User: The target is the Barstar (barnase inhibitor) domain-containing protein from Terrabacteria group, and the binder is a 91-residue minibinder.
Target sequence: MTIENDDQAGPQAGGPVGPGIVLLDPASASDPSEVVRVWRNAGWRIFHMAGGADLDAVLTGFGNTLSFPSWYGHNLDALRDCLADVEGDTAVLWTGWQPFQRGNPQDWGRLVDVIGQRLDEDDLDGFAFLLG
Starting binder, the first template: MSEFEKILKKLRKLMWEIVYKGEFDLEEKREVVEELKELLEEVKEEEDEEERRALAARFRSVARGFLYYYARDDPEIREELEELLREVARQ

A model of the two together, with the target as the first chain:
């Protein structure tokens, strides 16, 4: 409903793109609550993850944000396994991703591979990764 | 899967490769623009107004993201994307 706000909802208002990766423009990224609201109204389980200066912080953030089980080790193999078990139309809004990418280029590549494997599933559900 | 969704899936794969590599040349940027043009045609062909507005919103999200992150420093690509955004606003 509110995606169709009749008046001046903001010139930058966008709609849910769907499964895969979404690069948020700065106006959308500056209002994470609105992004979350819009995606939830479209039926997504959407969660906001902020920050992460190194790989361990990011892996911790994924575990907390998606409520991974207590045996989740903070490593990429564990992330891969836990992401594979995420059900249905689920989105993670990651604000603050560019500082991680800039400071950790090798780890960025490895993380992106793991996320990419989840995004490459040929079923049409249901994981979206919003970079803001 | 609709033609809109097929094109969008291609766009997301292209964007993912660009995010992964961190760089791309003018030909790759033009490939993204051509896919966006096709996506816009699908918006324009949707006869149901409510559905067309929803498709237009999804189009804007993708096009603005690409414009911001990867096209703002290329005047020709920037101008093409801005024209597409103006066109979708008329839908």
The structures and the binding outcomes here are all computational estimates from predicted interfaces; nothing has been measured. The first mutant carries R64D, in helix 3. How does it compare with the template?

Model: It is inferior by the score, so the template stays. In the template, R64's side chain H-bonds to the backbone of the target's P11 and Q12. With D64, the model finds no reliable placement for the side chain. Aspartate is shorter and carries the opposite charge, so it probably can't replace that reach.

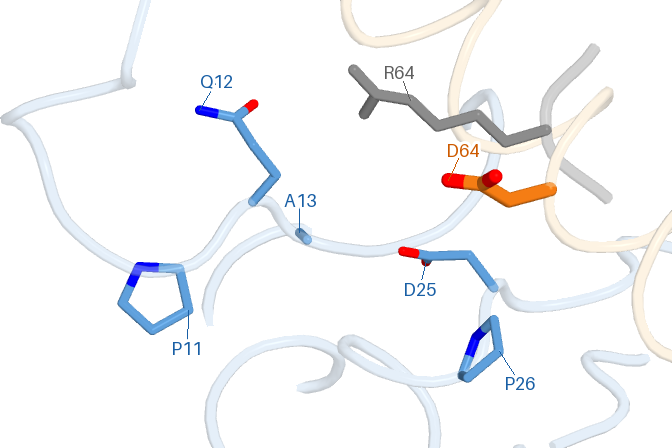
Close-up of R64D, with the old side chain in gray, the new one in orange and the target's P11, Q12, A13, D25 and P26 in blue. These views use one predicted model apiece and draw its polar contacts as dashes; the text goes by what most predictions agree on, which may be fewer bonds.

User: Next, Y20R in helix 1, on the same template. What does it do?

Model: Computed binding stays about level, and the template is kept. Y20 packs on the target's G109 and V112. R20 isn't placed with confidence, so its contacts can't be read. Perhaps arginine's long carbon chain covers some of what the ring covered, but the model doesn't show this.

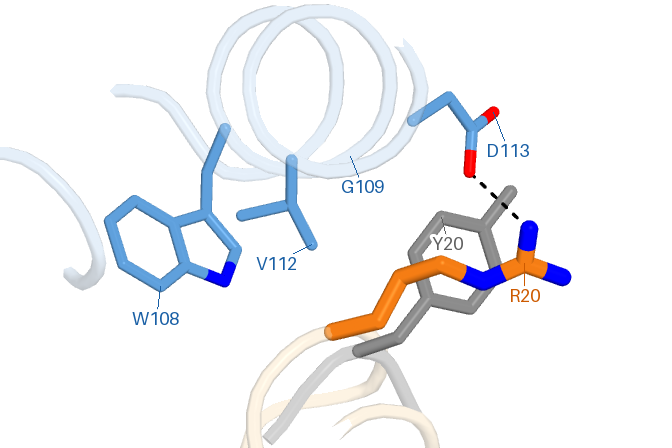
Close-up of Y20R, with the target's W108, G109, V112 and D113.

User: And Y69S, in helix 3?

Model: This mutant is less likely to bind, by the model, and is not carried forward. Y69 does two jobs: its ring packs on the target's L23, L24 and W97, and its side chain H-bonds to the backbone of L24. The pose of S69 is uncertain. Serine is polar but small, so it likely leaves the greasy surface uncovered.

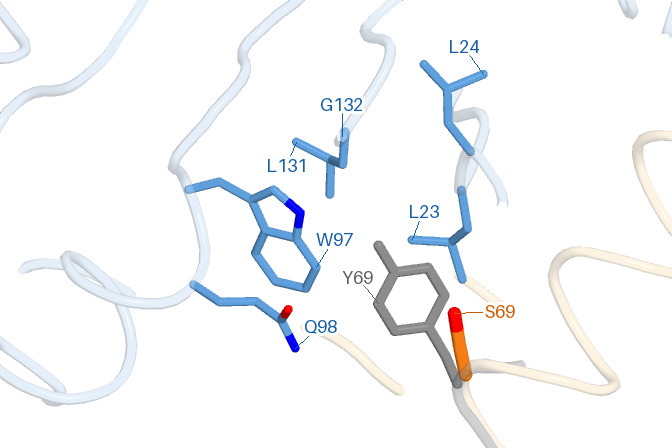
Close-up of Y69S, the variant laid onto the earlier design's pose, with the target's L23, L24, W97, Q98, L131 and G132.

User: Suppose position 69 keeps a large hydrophobic side chain instead: Y69M, same template?

Model: Y69M underperforms the template in silico, so Y69 remains. The contacts at stake are the same, with L23, L24 and W97 of the target, and M69 has no dependable position either. Methionine is hydrophobic but has neither an aromatic ring nor a hydroxyl, so bulk and greasiness alone seem not to be enough.

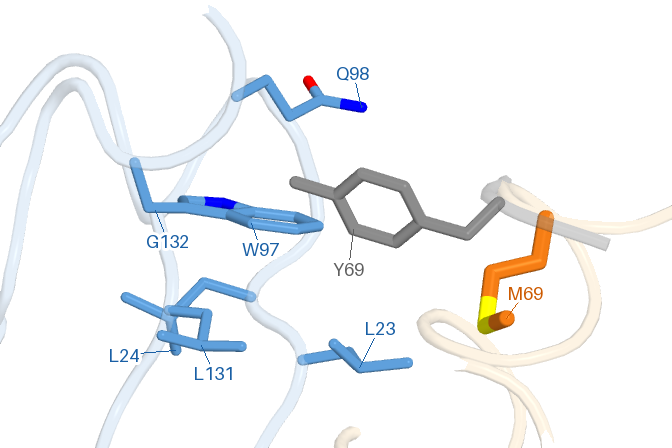
Close-up of Y69M, the variant laid onto the earlier design's pose, with the target's L23, L24, W97, Q98, L131 and G132.

User: Back to helix 1, with R12Q. What happens?

Model: Computed binding goes up by a large margin, and R12Q joins the template. R12 H-bonds to the backbone of the target's P19 and packs on P19 and G20. Q12 H-bonds to the backbone of both P19 and I21, and packs on G20 and I21. Elsewhere, the binder's W16 gains packing on the target's F129. A neutral amide can still H-bond to backbone without bringing a charge to a largely uncharged stretch, which may be why it suits this site.

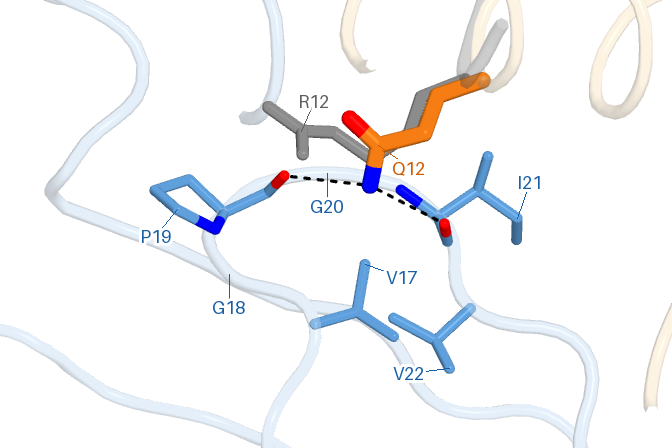
Close-up of R12Q, with the target's V17, G18, P19, G20, I21 and V22.

User: On that new template, L55Q in helix 3?

Model: It is far inferior by the score, and L55 stays. Yet L55 has no steady contact with the target, and Q55 has no confident position, so the interface doesn't explain the drop. One possibility is that this leucine helps hold the binder's own helices together, where a polar side chain would fit poorly.

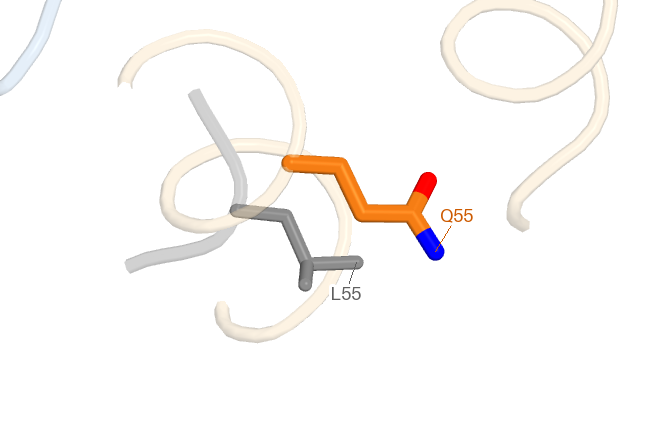
Close-up of L55Q, with no target residue close enough to be drawn.

User: What about I77V, in helix 4?

Model: The model sees no real difference, and the template is unchanged. Neither I77 nor V77 touches the target steadily. The binder's R58 does lose an H-bond to the backbone of the target's P16, without a visible cost. Isoleucine and valine are close in shape and polarity, which fits a quiet result.

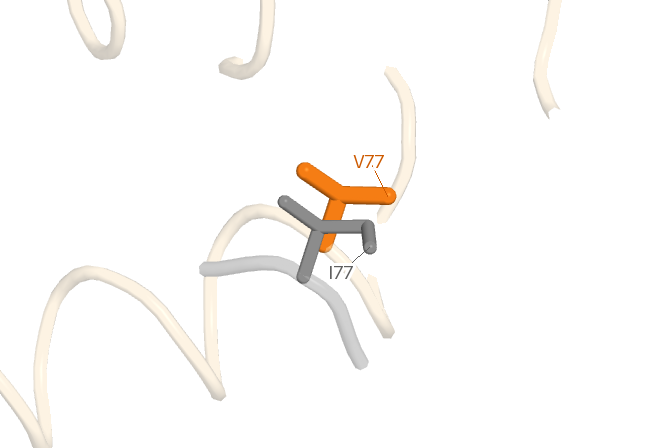
Close-up of I77V, with no target residue close enough to be drawn.

User: Position 69 again, now Y69I?

Model: Y69I is much less likely to bind, by the model, so the tyrosine is kept. In the current template Y69 packs on the target's L23 and W97; I69 keeps L23 but loses W97. Two contacts elsewhere go too: the binder's W16 on F129 and its A57 on G14. Isoleucine is hydrophobic but smaller and not aromatic, so it probably can't cover both target residues.

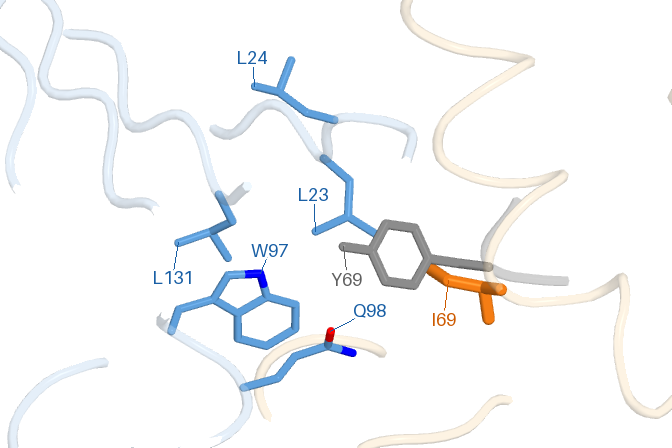
Close-up of Y69I, with the target's L23, L24, W97, Q98 and L131.

User: Then R58Y, also in helix 3?

Model: This mutant strongly outperforms the template in silico and replaces it. R58 H-bonds to the backbone of the target's V17 and packs on V17; Y58 keeps only the packing. The whole pose shifts, though. K9 gains a salt bridge with the target's D122, M15 packs on I21, and W16 H-bonds to the backbone of V112. In exchange, L8 loses V17, and Q12 loses its H-bond and packing at I21. An uncharged aromatic ring may simply sit better against V17 than a charged arginine, but the shift makes a single cause hard to name.

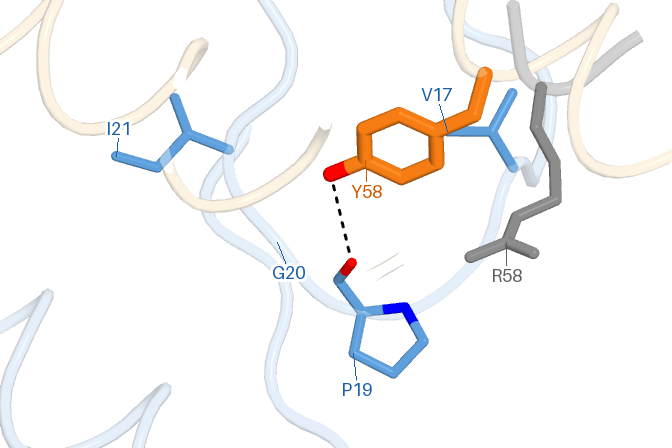
Close-up of R58Y, the old binder laid onto the new pose, with the target's V17, P19, G20 and I21.

User: With Y58 in the template, what does G22P do in the loop after helix 1?

Model: Computed binding falls sharply, and G22 stays. On contacts alone this is surprising. G22 only grazes the target's Q101, while P22 packs on it, W16 gains D113, and V19's backbone H-bonds to Q101. The one listed loss is V19's packing on W108. Proline is much more rigid than glycine, so it may strain the loop, but the contacts don't settle it.

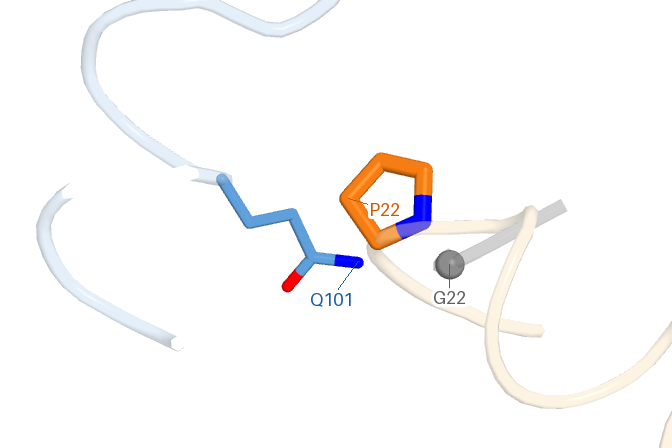
Close-up of G22P, with the target's Q101.

User: Now three edits together: M15Y in helix 1, with Y58V and Y69F in helix 3?

Model: The triple mutant is far inferior by the score and is dropped. In the template, M15 packs on the target's I21 and L23, Y58 on V17, and Y69 on L23, L24, W97 and Q98, with an H-bond to the backbone of L24. None of the three new side chains is placed reliably. F69 keeps the ring but has no hydroxyl for that H-bond, which may contribute. The edits came together, so the blame can't be divided.

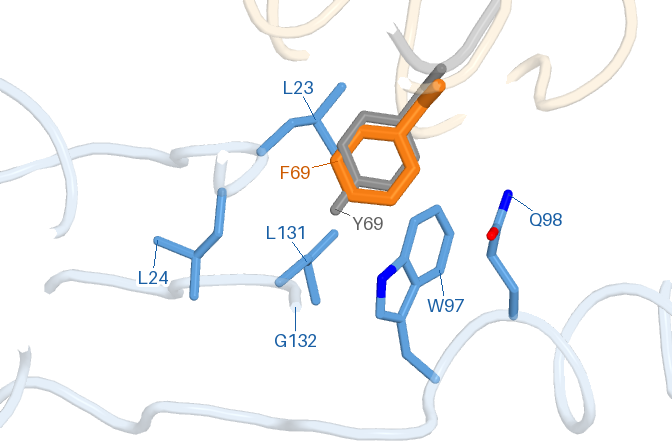
Close-up of Y69F, with the target's L23, L24, W97, Q98, L131 and G132.

User: Another triple: E5Q and W16L in helix 1, with A89E in helix 4?

Model: It is more likely to bind, by the model, and becomes the template with all three edits. Only position 16 touches the target steadily. W16 packs on I21, V112 and G116 and H-bonds to the backbone of V112; L16 keeps just I21 and G116. Meanwhile L8 gains packing on P19, and V19 loses L131. A smaller hydrophobic side chain may fit well enough here, but no single edit can be credited.

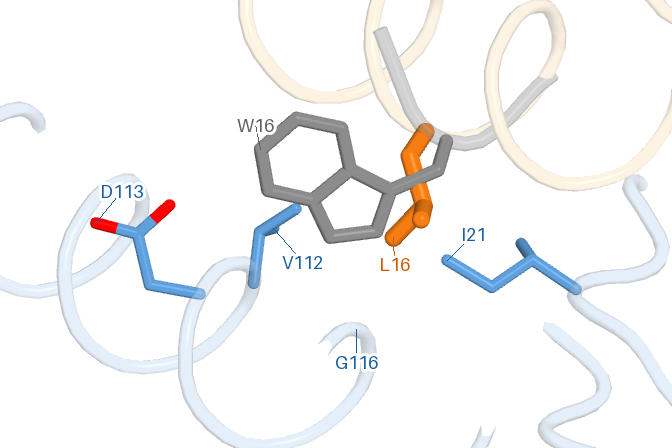
Close-up of W16L, with the target's I21, V112, D113 and G116.

User: Position 64 comes up again, as R64E on this template?

Model: Nothing much changes in the computed binding, and R64 remains. In this template R64 no longer has a steady contact with the target, and E64 has none either. With no contact to lose, even a reversed charge seems to matter little, unlike in the starting pose, where R64 held two H-bonds.

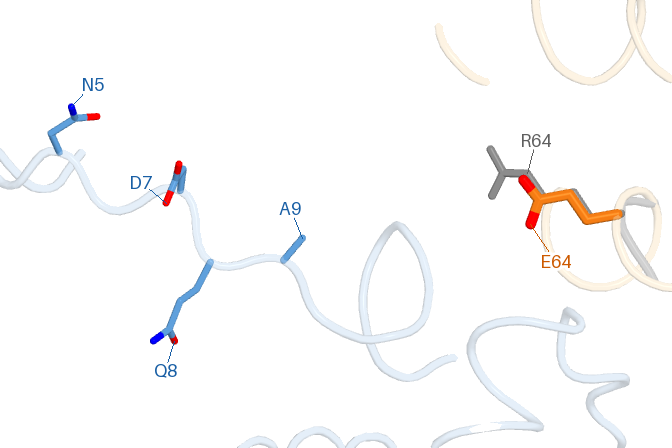
Close-up of R64E, with the target's N5, D7, Q8 and A9.

User: How about Y20R in helix 1, Y58R in helix 3 and R78K in helix 4, all at once?

Model: This combination badly underperforms the template in silico and is rejected. R20 looks good on paper: it keeps G109 and V112 and adds packing and a salt bridge with the target's D113. Position 58 loses the most. Y58 packs on V17, G18 and G20 and H-bonds to the backbone of I21, while R58 makes only marginal contact with V17, G18 and P19. Position 78 touches nothing steadily before or after. The loss at 58 is a likely cause, though not an isolated one.

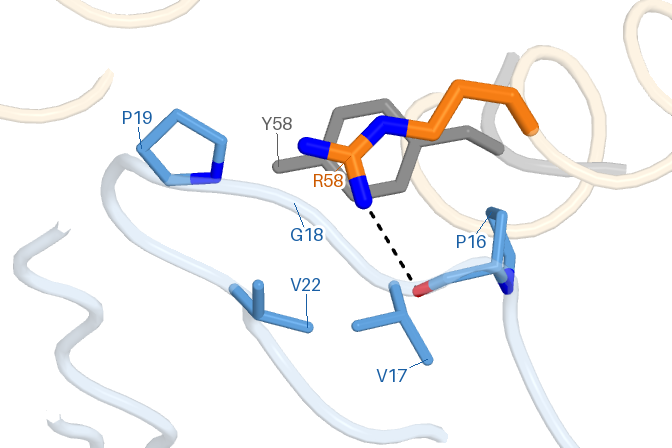
Close-up of Y58R, the old binder laid onto the new pose, with the target's P16, V17, G18, P19 and V22.

User: And E89V, in helix 4?

Model: The two are about equal by the score, so E89 stays. Neither side chain has a steady contact with the target, which fits the flat result even though a charge is swapped for a hydrophobic group.

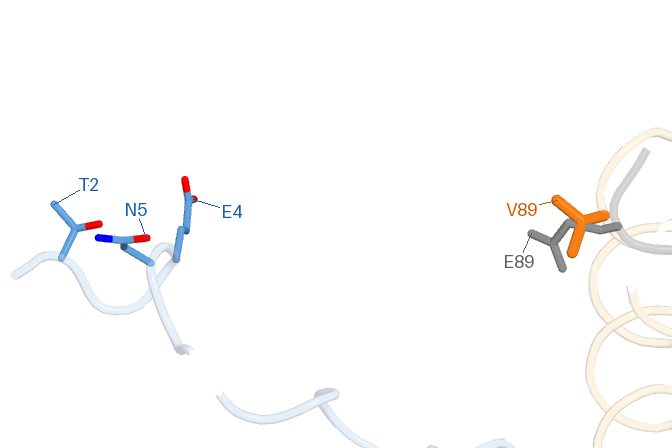
Close-up of E89V, with the target's T2, E4 and N5.

User: Next, L8A in helix 1 with Y58D and Y70L in helix 3?

Model: Computed binding drops steeply, and the template holds. L8 packs on the target's P19, Y58 has its packing and backbone H-bond along V17 to I21, and Y70 makes only light contact with L23, W97 and Q101. All three replacements lack a trustworthy pose. Alanine is smaller than leucine, and aspartate swaps a ring for a charge, so both could cost packing, but the edits can't be separated.

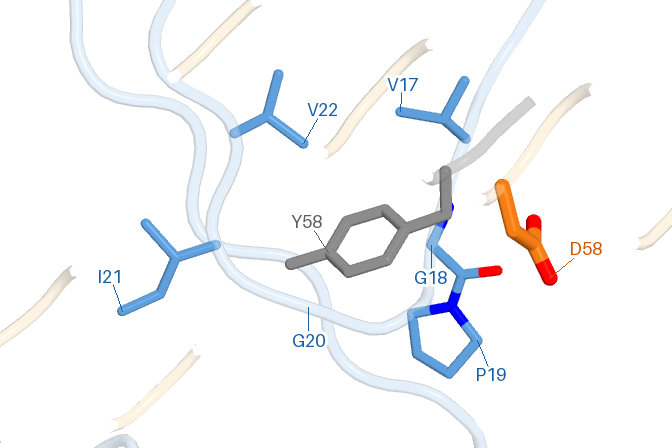
Close-up of Y58D, the variant laid onto the earlier design's pose, with the target's V17, G18, P19, G20, I21 and V22.

User: Then Y20K, in helix 1?

Model: By the model, this mutant is as likely to bind as the template, which is kept. Y20 packs on G109 and V112; K20 does too, and adds a salt bridge with the target's D113, while V19 gains L131. The extra charge pair brings no predicted gain, perhaps because it only makes up for the lost ring.

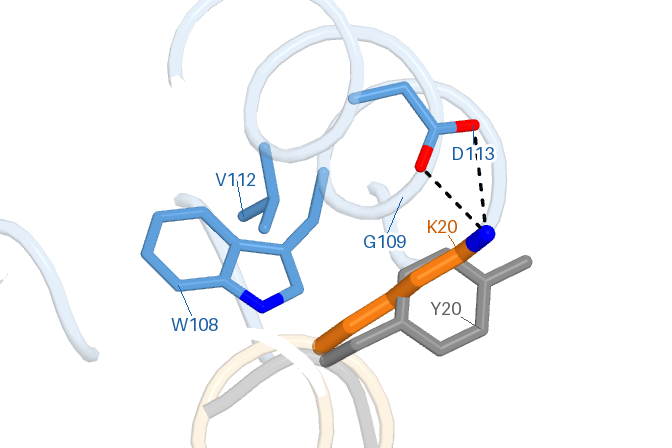
Close-up of Y20K, with the target's W108, G109, V112 and D113.

User: Which design is best overall, then?

Model: The template from the E5Q, W16L and A89E mutant, which also carries R12Q and R58Y. Its computed binding is far above the starting design's, and its interface is predicted with confidence.
Final design: MSEFQKILKKLQKLMLEIVYKGEFDLEEKREVVEELKELLEEVKEEEDEEERRALAAYFRSVARGFLYYYARDDPEIREELEELLREVERQ

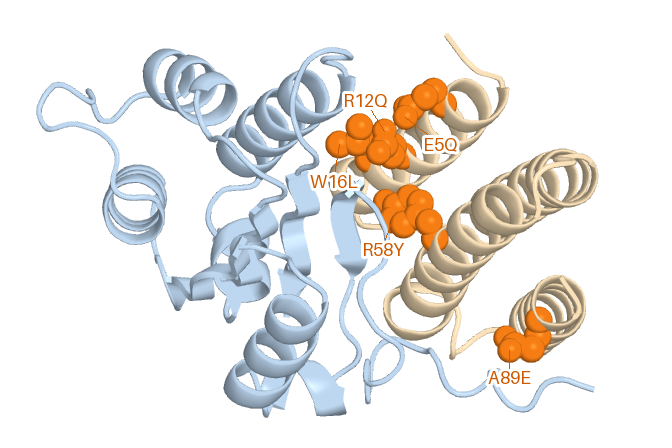
The whole final complex, with the target in pale blue, the binder in pale orange and the side chains that differ from the start as orange spheres.

User: So what does this target want from a binder?

Model: The predictions favor two helices laid along the target's V17 to L24 stretch and the helices beside it. In helix 3, position 69 wants tyrosine: serine, methionine and isoleucine each lose on their own, and phenylalanine loses in company. Its ring meets L23, W97 and Q98 while its side chain H-bonds to the backbone of L24. Position 58 also favors tyrosine, against V17, G18 and G20. It beats arginine directly, while valine, arginine and aspartate fail there only in combinations.

In helix 1, position 12 favors a neutral side chain that can H-bond to the backbone of P19, with glutamine well ahead of arginine. Hydrophobic residues suit positions 8, 15, 16 and 19, facing P19, I21, L23, V112 and G116. Leucine is acceptable at 16, though its own effect is unproven. K9 pairs with the acidic D120 and D122, but no alternative was tried. Position 20 is tolerant: tyrosine, arginine and lysine come out level when changed alone.

What to avoid is trading Y69 for something smaller or non-aromatic, putting a charge at 58, placing proline at 22 or making 55 polar. Those last two warn that a residue can matter without an obvious contact. Position 64 depends on the pose, and changes at 77 and 89 look nearly neutral.